The surface this nanobody covers on YqfC, a sporulation protein from Eubacteriales, is a patch of short strands and adjoining loops. It offers exposed backbone for hydrogen bonds, some hydrophobic side chains, and many charged ones, mostly acidic. Every structure and binding verdict here comes from computation rather than measurement.

Target sequence: MKNPVKNRKKDVEMLADSIGIPGTSVSLPVLTLIGNKEMYIENIKSIMEYDDTCVKVLTRRGVVYIAGERLDIGYLDEDEISIKGKIIEITFD

Starting nanobody: QVQLVESGGGLVQAGGSLRLSCAASGATSSLKTMTWFRQAPGKEREFVAAVILSFDLTTYLPSVKGRFTISRDNAKNTVYLQMSSLKPEDTAVYYCGGGTGYSPRYPENVDYWGQGTQVTVSS

Modelled complex:
Amino acid sequence: MKNPVKNRKKDVEMLADSIGIPGTSVSLPVLTLIGNKEMYIENIKSIMEYDDTCVKVLTRRGVVYIAGERLDIGYLDEDEISIKGKIIEITFD
Amino acid sequence: QVQLVESGGGLVQAGGSLRLSCAASGATSSLKTMTWFRQAPGKEREFVAAVILSFDLTTYLPSVKGRFTISRDNAKNTVYLQMSSLKPEDTAVYYCGGGTGYSPRYPENVDYWGQGTQVTVSS
Repeated sequence: MKNPVKNRKKDVEMLADSIGIPGTSVSLPVLTLIGNKEMYIENIKSIMEYDDTCVKVLTRRGVVYIAGERLDIGYLDEDEISIKGKIIEITFD
Repeated sequence: QVQLVESGGGLVQAGGSLRLSCAASGATSSLKTMTWFRQAPGKEREFVAAVILSFDLTTYLPSVKGRFTISRDNAKNTVYLQMSSLKPEDTAVYYCGGGTGYSPRYPENVDYWGQGTQVTVSS
């Protein structure tokens, strides 16, 4: 299922471009959690590493570290990942 | 339909190396993942390594990380498992798996299985 807040992101991106506000990049990573069992990360650059206890996602603002148990990828495309399992900790680089 | 054929298993002394191969044929464009699992006698099938094909993204069982490397030859639709620093506890039948989804770490998400190849590590 696609992240429901994605449409609002598009509107913000259009506005930011039209007025040229530096540092308000609409390409910032957007994290959405569905409880502690599933999360989505949008505007990713790449997946640096994943295993059953850790997923490392490169973004424009650095690496997002997801720690947990029985982690796996539910969905992946060029700019978005979903992670399933038991999510315990999220750390921003 | 996808067919998977493993090769490269055998008997090796502890500390040694083996390279397993898994050749995929048929409707291979449907595959999103290729995996290696292993099963020792009396144990459940255990995830070893996988690659998400479109992104060359690899993942490993923690106990083999640093000793095993999954790689692929796109031209031959072949995935390899290079095993080094082998230990007696690595003794198992190694199975190649192929999946049409992105969740390769669980055997229930594997759509196609090979027949398996025996790896035996002696002391």

Residues are numbered sequentially along each chain, not by an antibody convention. At the start, the binder's CDR2 loop lies against target I47, Y50, L76 and D77, while CDR3 follows the target from R70 to Y75. Binder R105 forms a salt bridge with target D52, and framework K65 pairs with target E49 and D51. Each candidate is built from and compared with the reference, the best design so far. Substitutions always name binder residues.

In the candidate with T59→M, S103→V, P104→Y and Y106→S, the predicted bond with the target is far weaker than in the starting reference. The substitutions remove hydroxyls that hydrogen-bond to the target backbone at Y50, I73 and R70. That may explain the loss, but the candidate cannot be placed reliably, and no single change can be blamed.

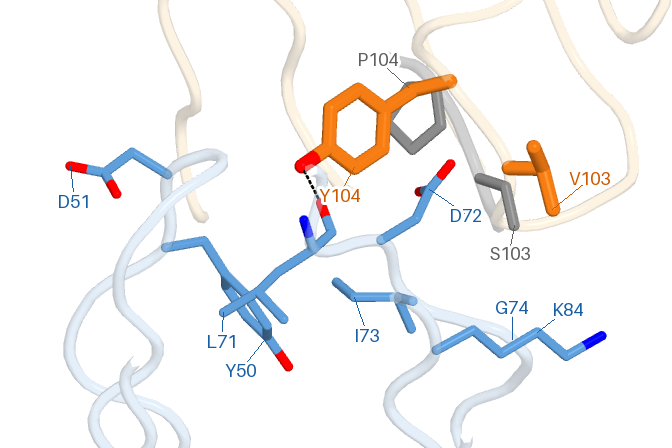
S103→V and P104→Y near target Y50, D72 and I73, with old side chains gray, new ones orange and target residues blue. Only one of the repeated predictions is pictured each time, with dashes for its possible hydrogen bonds; the text follows the consensus of the predictions, so the two can differ.

The P104→A candidate is predicted to bind the target far better. Proline only grazes target Y50 and D72, and its backbone nitrogen has no hydrogen to donate. Alanine makes a backbone hydrogen bond to target D72, and binder S103 now pairs backbone to backbone with target I73. This strand-like pairing probably outweighs the lost salt bridge between binder K65 and target D51. The candidate becomes the reference.

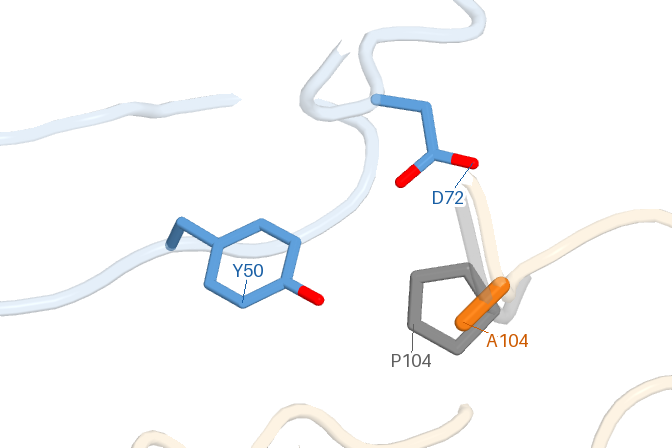
P104→A beside target Y50 and D72.

There is reason to expect that T58→G, Y102→K, S103→N and Y106→W together make binding much weaker. In the reference, binder Y102 rests on target Y75 and L76, while binder S103 hydrogen-bonds to target I73 and K84, and binder Y106 to target R70. Disturbing them all may dislodge CDR3, though no trustworthy model shows the new contacts.

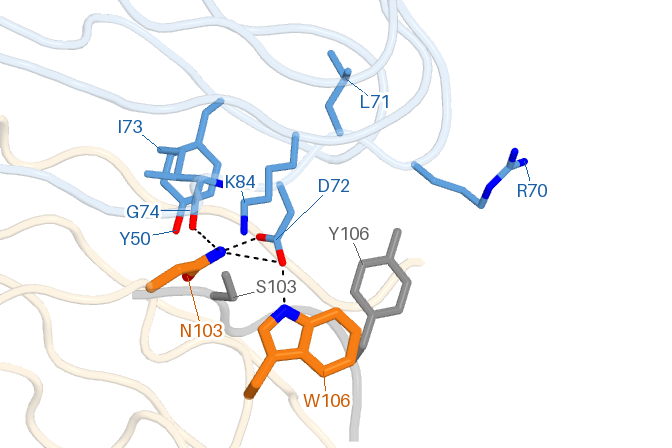
S103→N and Y106→W near target R70, D72, I73 and K84.

With F55→Y, G99→I, Y102→G and A104→I, the modelled interaction loses much of its strength against the reference. Binder Y55 trades target D77 for S46 and I47, binder I104 keeps its backbone bond, and I99 makes no lasting contact. Glycine at 102 gives up the hold on target Y75 and L76, and the side chain of binder S103 releases target I73. A loosened CDR3 is a plausible cause, although binder K65 also loses its bridge to target E49.

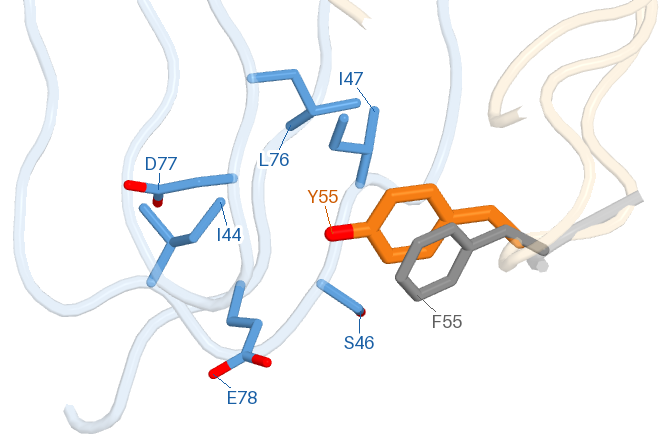
F55→Y near target S46, I47, L76 and D77, with the old binder laid onto the new pose.

The computed verdict on I52→M, F55→K, Y102→M and S103→Y is a large loss. The binder gives up the rings that lie against target L76, and a bulky tyrosine replaces the serine beside the target strand. Crowding is possible, but the binding geometry is too uncertain to confirm it.

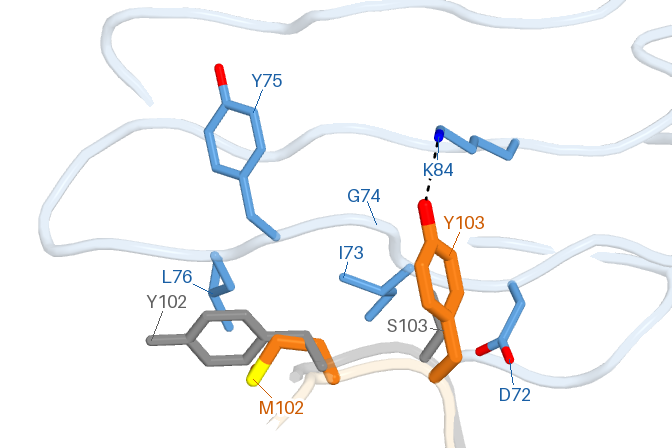
Y102→M and S103→Y along target D72 to L76.

Relative to the reference, T59→D, Y102→F, S103→T and A104→R make the predicted interaction far weaker. No dependable arrangement emerges. Aspartate at 59 cannot donate threonine's hydrogen bond to the backbone of target Y50, and the larger residues at 103 and 104 may fit poorly, but these effects cannot be separated.

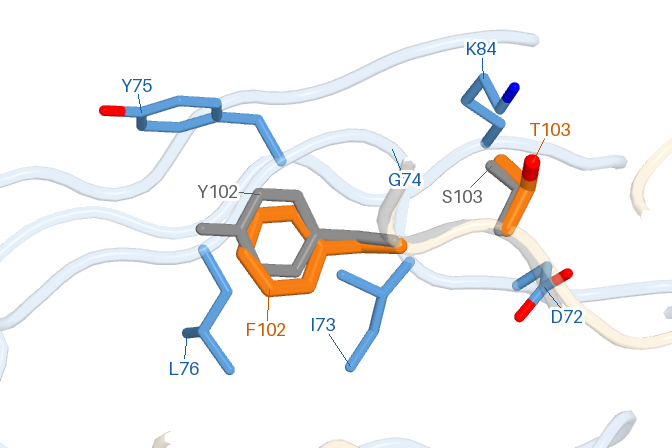
Y102→F and S103→T near target I73, Y75 and K84, with the candidate laid onto the reference pose.

In the candidate with L57→V, G101→S, Y102→D and N109→D, the computed bond with the target is stronger than in the reference. Binder V57 still touches target I47 and Y50, and binder S101 has no stable partner. Binder D102 keeps the contacts with target Y75 and L76, so these need no ring. Position 109, previously unengaged, gains a salt bridge to target K84, which may help despite the like charge of target D72 nearby. All four substitutions carry forward.

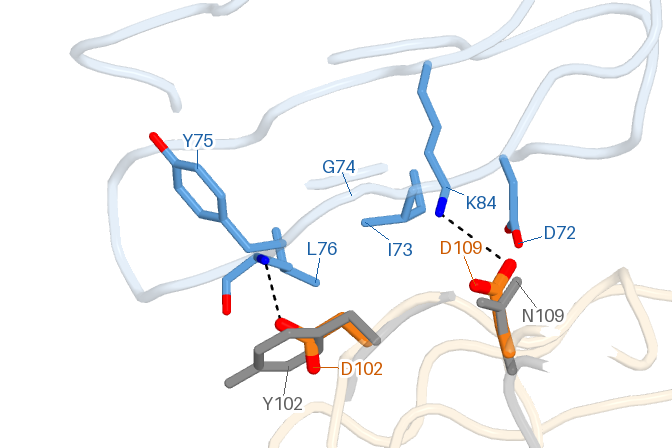
Y102→D and N109→D near target D72, Y75, L76 and K84.

The candidate carrying T58→I, S103→D, Y106→K and D109→Y is expected to bind far worse. It removes the acid paired with target K84 and the hydroxyls bonded to the target backbone at I73 and R70. Any of these could matter, and the prediction settles on no clear placement.

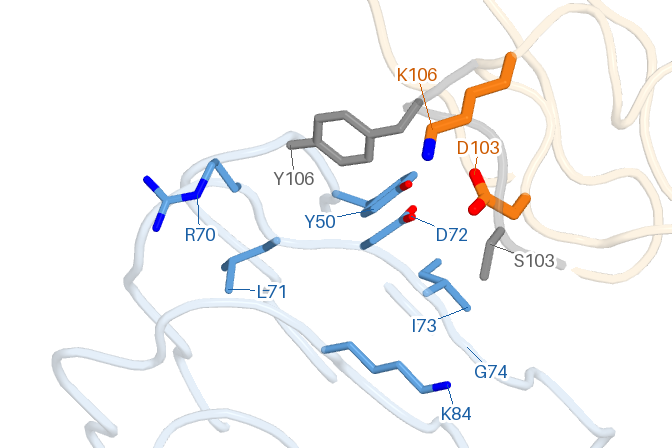
S103→D and Y106→K near target R70, D72, I73 and K84.

There is reason to expect that S103→R alone makes binding much weaker. Serine hydrogen-bonds to both the backbone of target I73 and target K84, whereas arginine merely brushes them, and binder D109 loses its salt bridge. A long, positive side chain probably suits neither this small space nor the neighbouring target lysine.

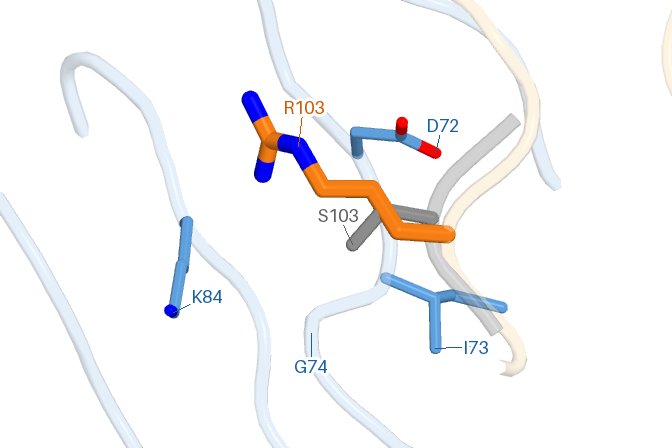
S103→R beside target D72, I73, G74 and K84.

With S103→G, the predicted interaction loses strength against the reference. Glycine pairs with target I73 through its backbone, but serine's side-chain bonds vanish, as does the bridge from binder K65 to target E49. The loss is milder than with arginine, suggesting that smallness preserves the fit while the hydroxyl adds grip.

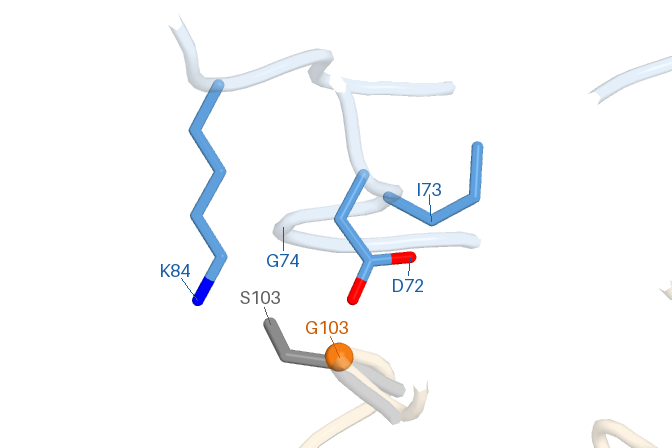
S103→G beside target D72, I73, G74 and K84.

The computed call for F55→G is a loss. Phenylalanine lies across target L76, D77 and E78, while glycine holds on to nothing. The cost may come from the missing packing or from the flexibility glycine brings to CDR2.

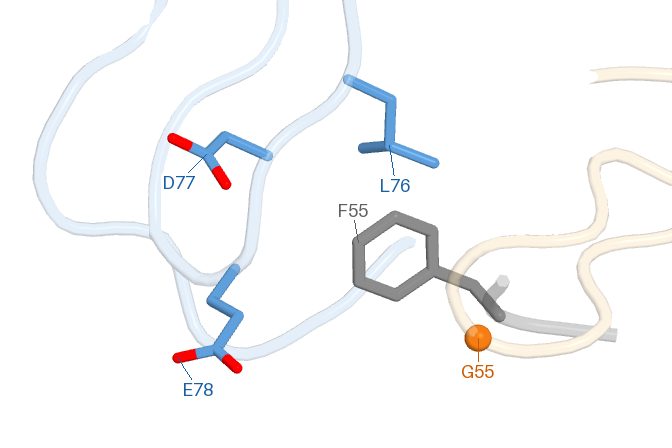
F55→G beside target L76, D77 and E78.

Relative to the reference, S30→T makes the modelled interaction neither noticeably stronger nor weaker. Neither residue at this CDR1 position engages the target consistently, so the extra methyl group probably has little to act on. The reference keeps serine.

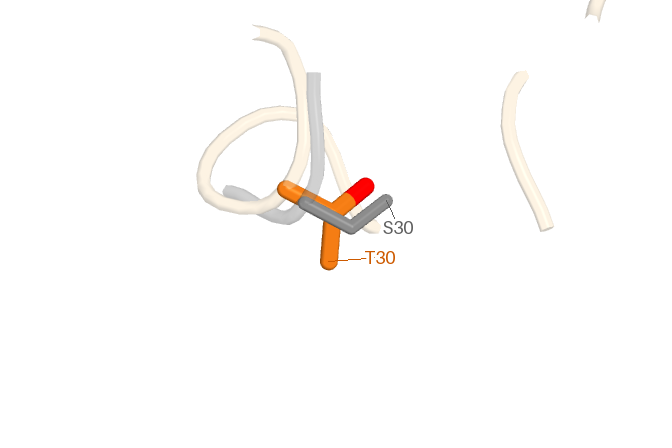
S30→T, with no target residue close enough to draw.

In the candidate with S54→K, V57→L, D102→Y and D109→N, the predicted bond is far weaker than in the reference. Binder K54 gains a salt bridge to target E78, and the restored L57 and Y102 both pack against the target, but binder N109 forfeits the bridge to target K84. This hints that the acid at 109 matters, though the contacts do not fully explain so large a drop.

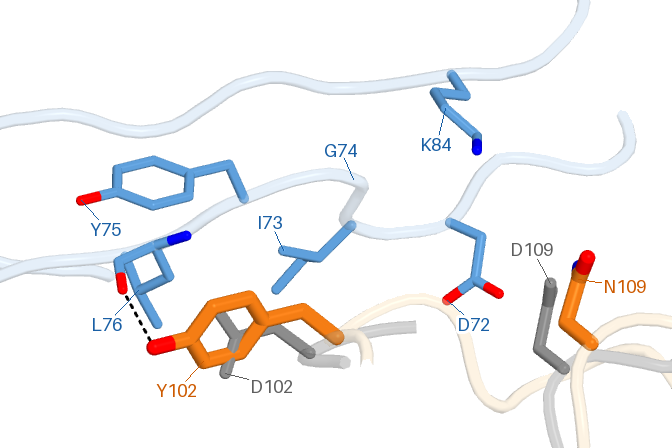
D102→Y and D109→N near target D72, Y75, L76 and K84.

The T59→V candidate is predicted to bind far worse. Threonine both rests on target Y50 and hydrogen-bonds to its backbone. Valine has nearly the same shape, with a methyl in place of the hydroxyl, yet yields no convincing complex. That hydrogen bond therefore looks like an anchor for CDR2.

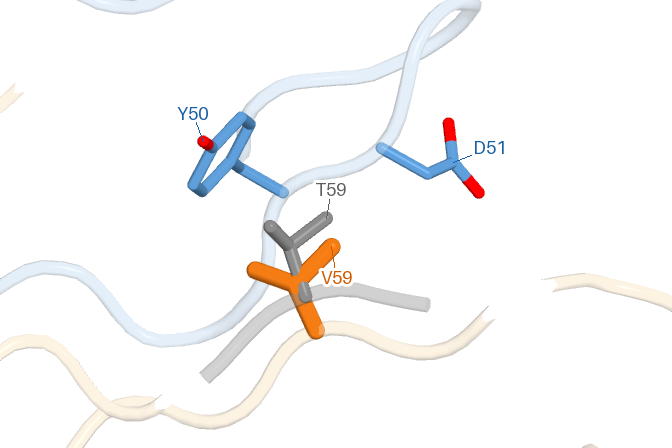
T59→V beside target Y50 and D51.

There is reason to expect that S29→D, F55→S, G99→I and P107→E together make binding stronger. Positions 29, 99 and 107 have no persistent target contact before or after, and binder S55 only skims target L76. The gains appear elsewhere: binder T58 pairs backbone to backbone with target Y50, and framework Y60 meets target E49. CDR2 may have settled differently, making the ring at 55 dispensable, but no one substitution can take the credit. This candidate becomes the reference.

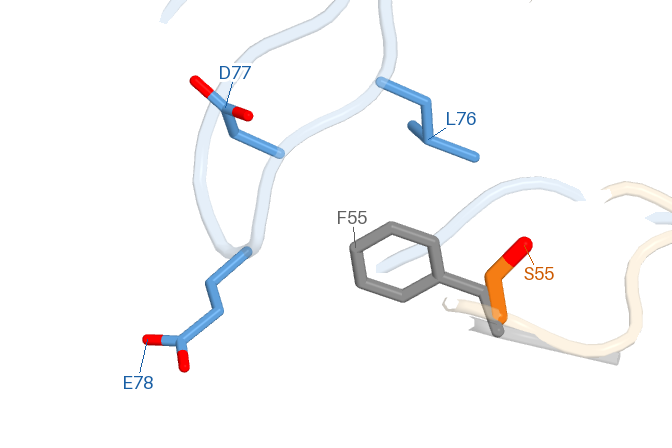
F55→S beside target L76, D77 and E78.

With I52→Y, D102→Y, A104→K and R105→Y, the computed interaction loses a great deal of strength. In the reference, binder R105 lies against target Y50, D51 and D72 and forms a salt bridge with D52, a pairing tyrosine cannot make. Added bulk at the other positions may also interfere, but the new contacts cannot be modelled with confidence.

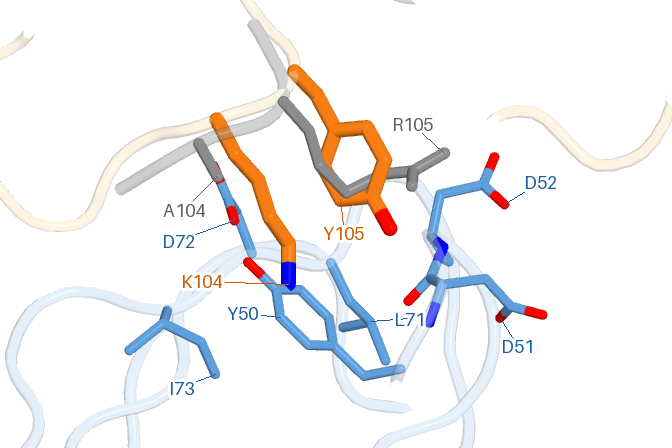
R105→Y and A104→K near target Y50, D52 and D72, with the candidate laid onto the reference pose.

The binding prediction for S103→D is a large loss. Aspartate might seem a good partner for target K84, but it is larger than serine, cannot donate a side-chain hydrogen bond to target I73, and brings negative charge near target D72. These remain likely reasons only, since the candidate finds no well-defined position.

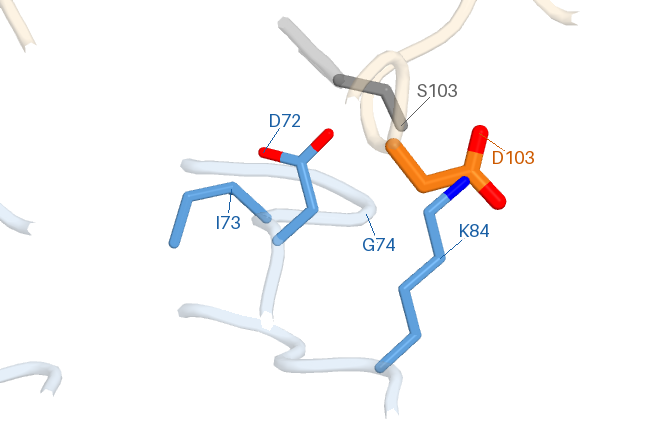
S103→D near target D72, I73 and K84, with the candidate laid onto the reference pose.

The best design overall carries S29→D, F55→S, L57→V, G99→I, G101→S, Y102→D, P104→A, P107→E and N109→D, and is predicted to bind far better than the start.

Final nanobody: QVQLVESGGGLVQAGGSLRLSCAASGATDSLKTMTWFRQAPGKEREFVAAVILSSDVTTYLPSVKGRFTISRDNAKNTVYLQMSSLKPEDTAVYYCGGITSDSARYEEDVDYWGQGTQVTVSS

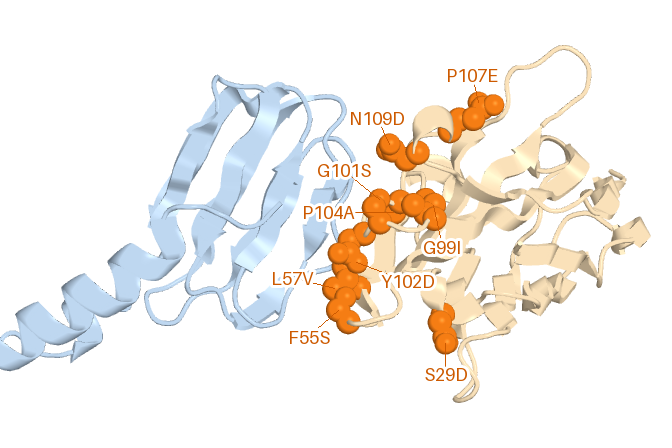
The final complex, with the target pale blue, the binder pale orange and side chains that differ from the start as orange spheres.

The predictions favor a binder that hydrogen-bonds to this target's exposed backbone. The clearest evidence supports threonine at binder position 59 against target Y50, serine at 103 against target I73 and K84, and alanine rather than proline at 104 against target D72. In the final model, aliphatic binder I52 and V57 cover target I73, I47 and Y50, and binder D102 meets target Y75 and L76. Complementary charges surround them, though none is tested alone: binder K65, R105, E108 and D109 pair with target E49, D52, R70 and K84, respectively.

The predictions disfavor removing the hydroxyl at 59, placing glycine at 55 or 103, and giving 103 a larger or charged side chain. They prefer a CDR3 with small residues at 103 and 104, free to lie close along the target strand.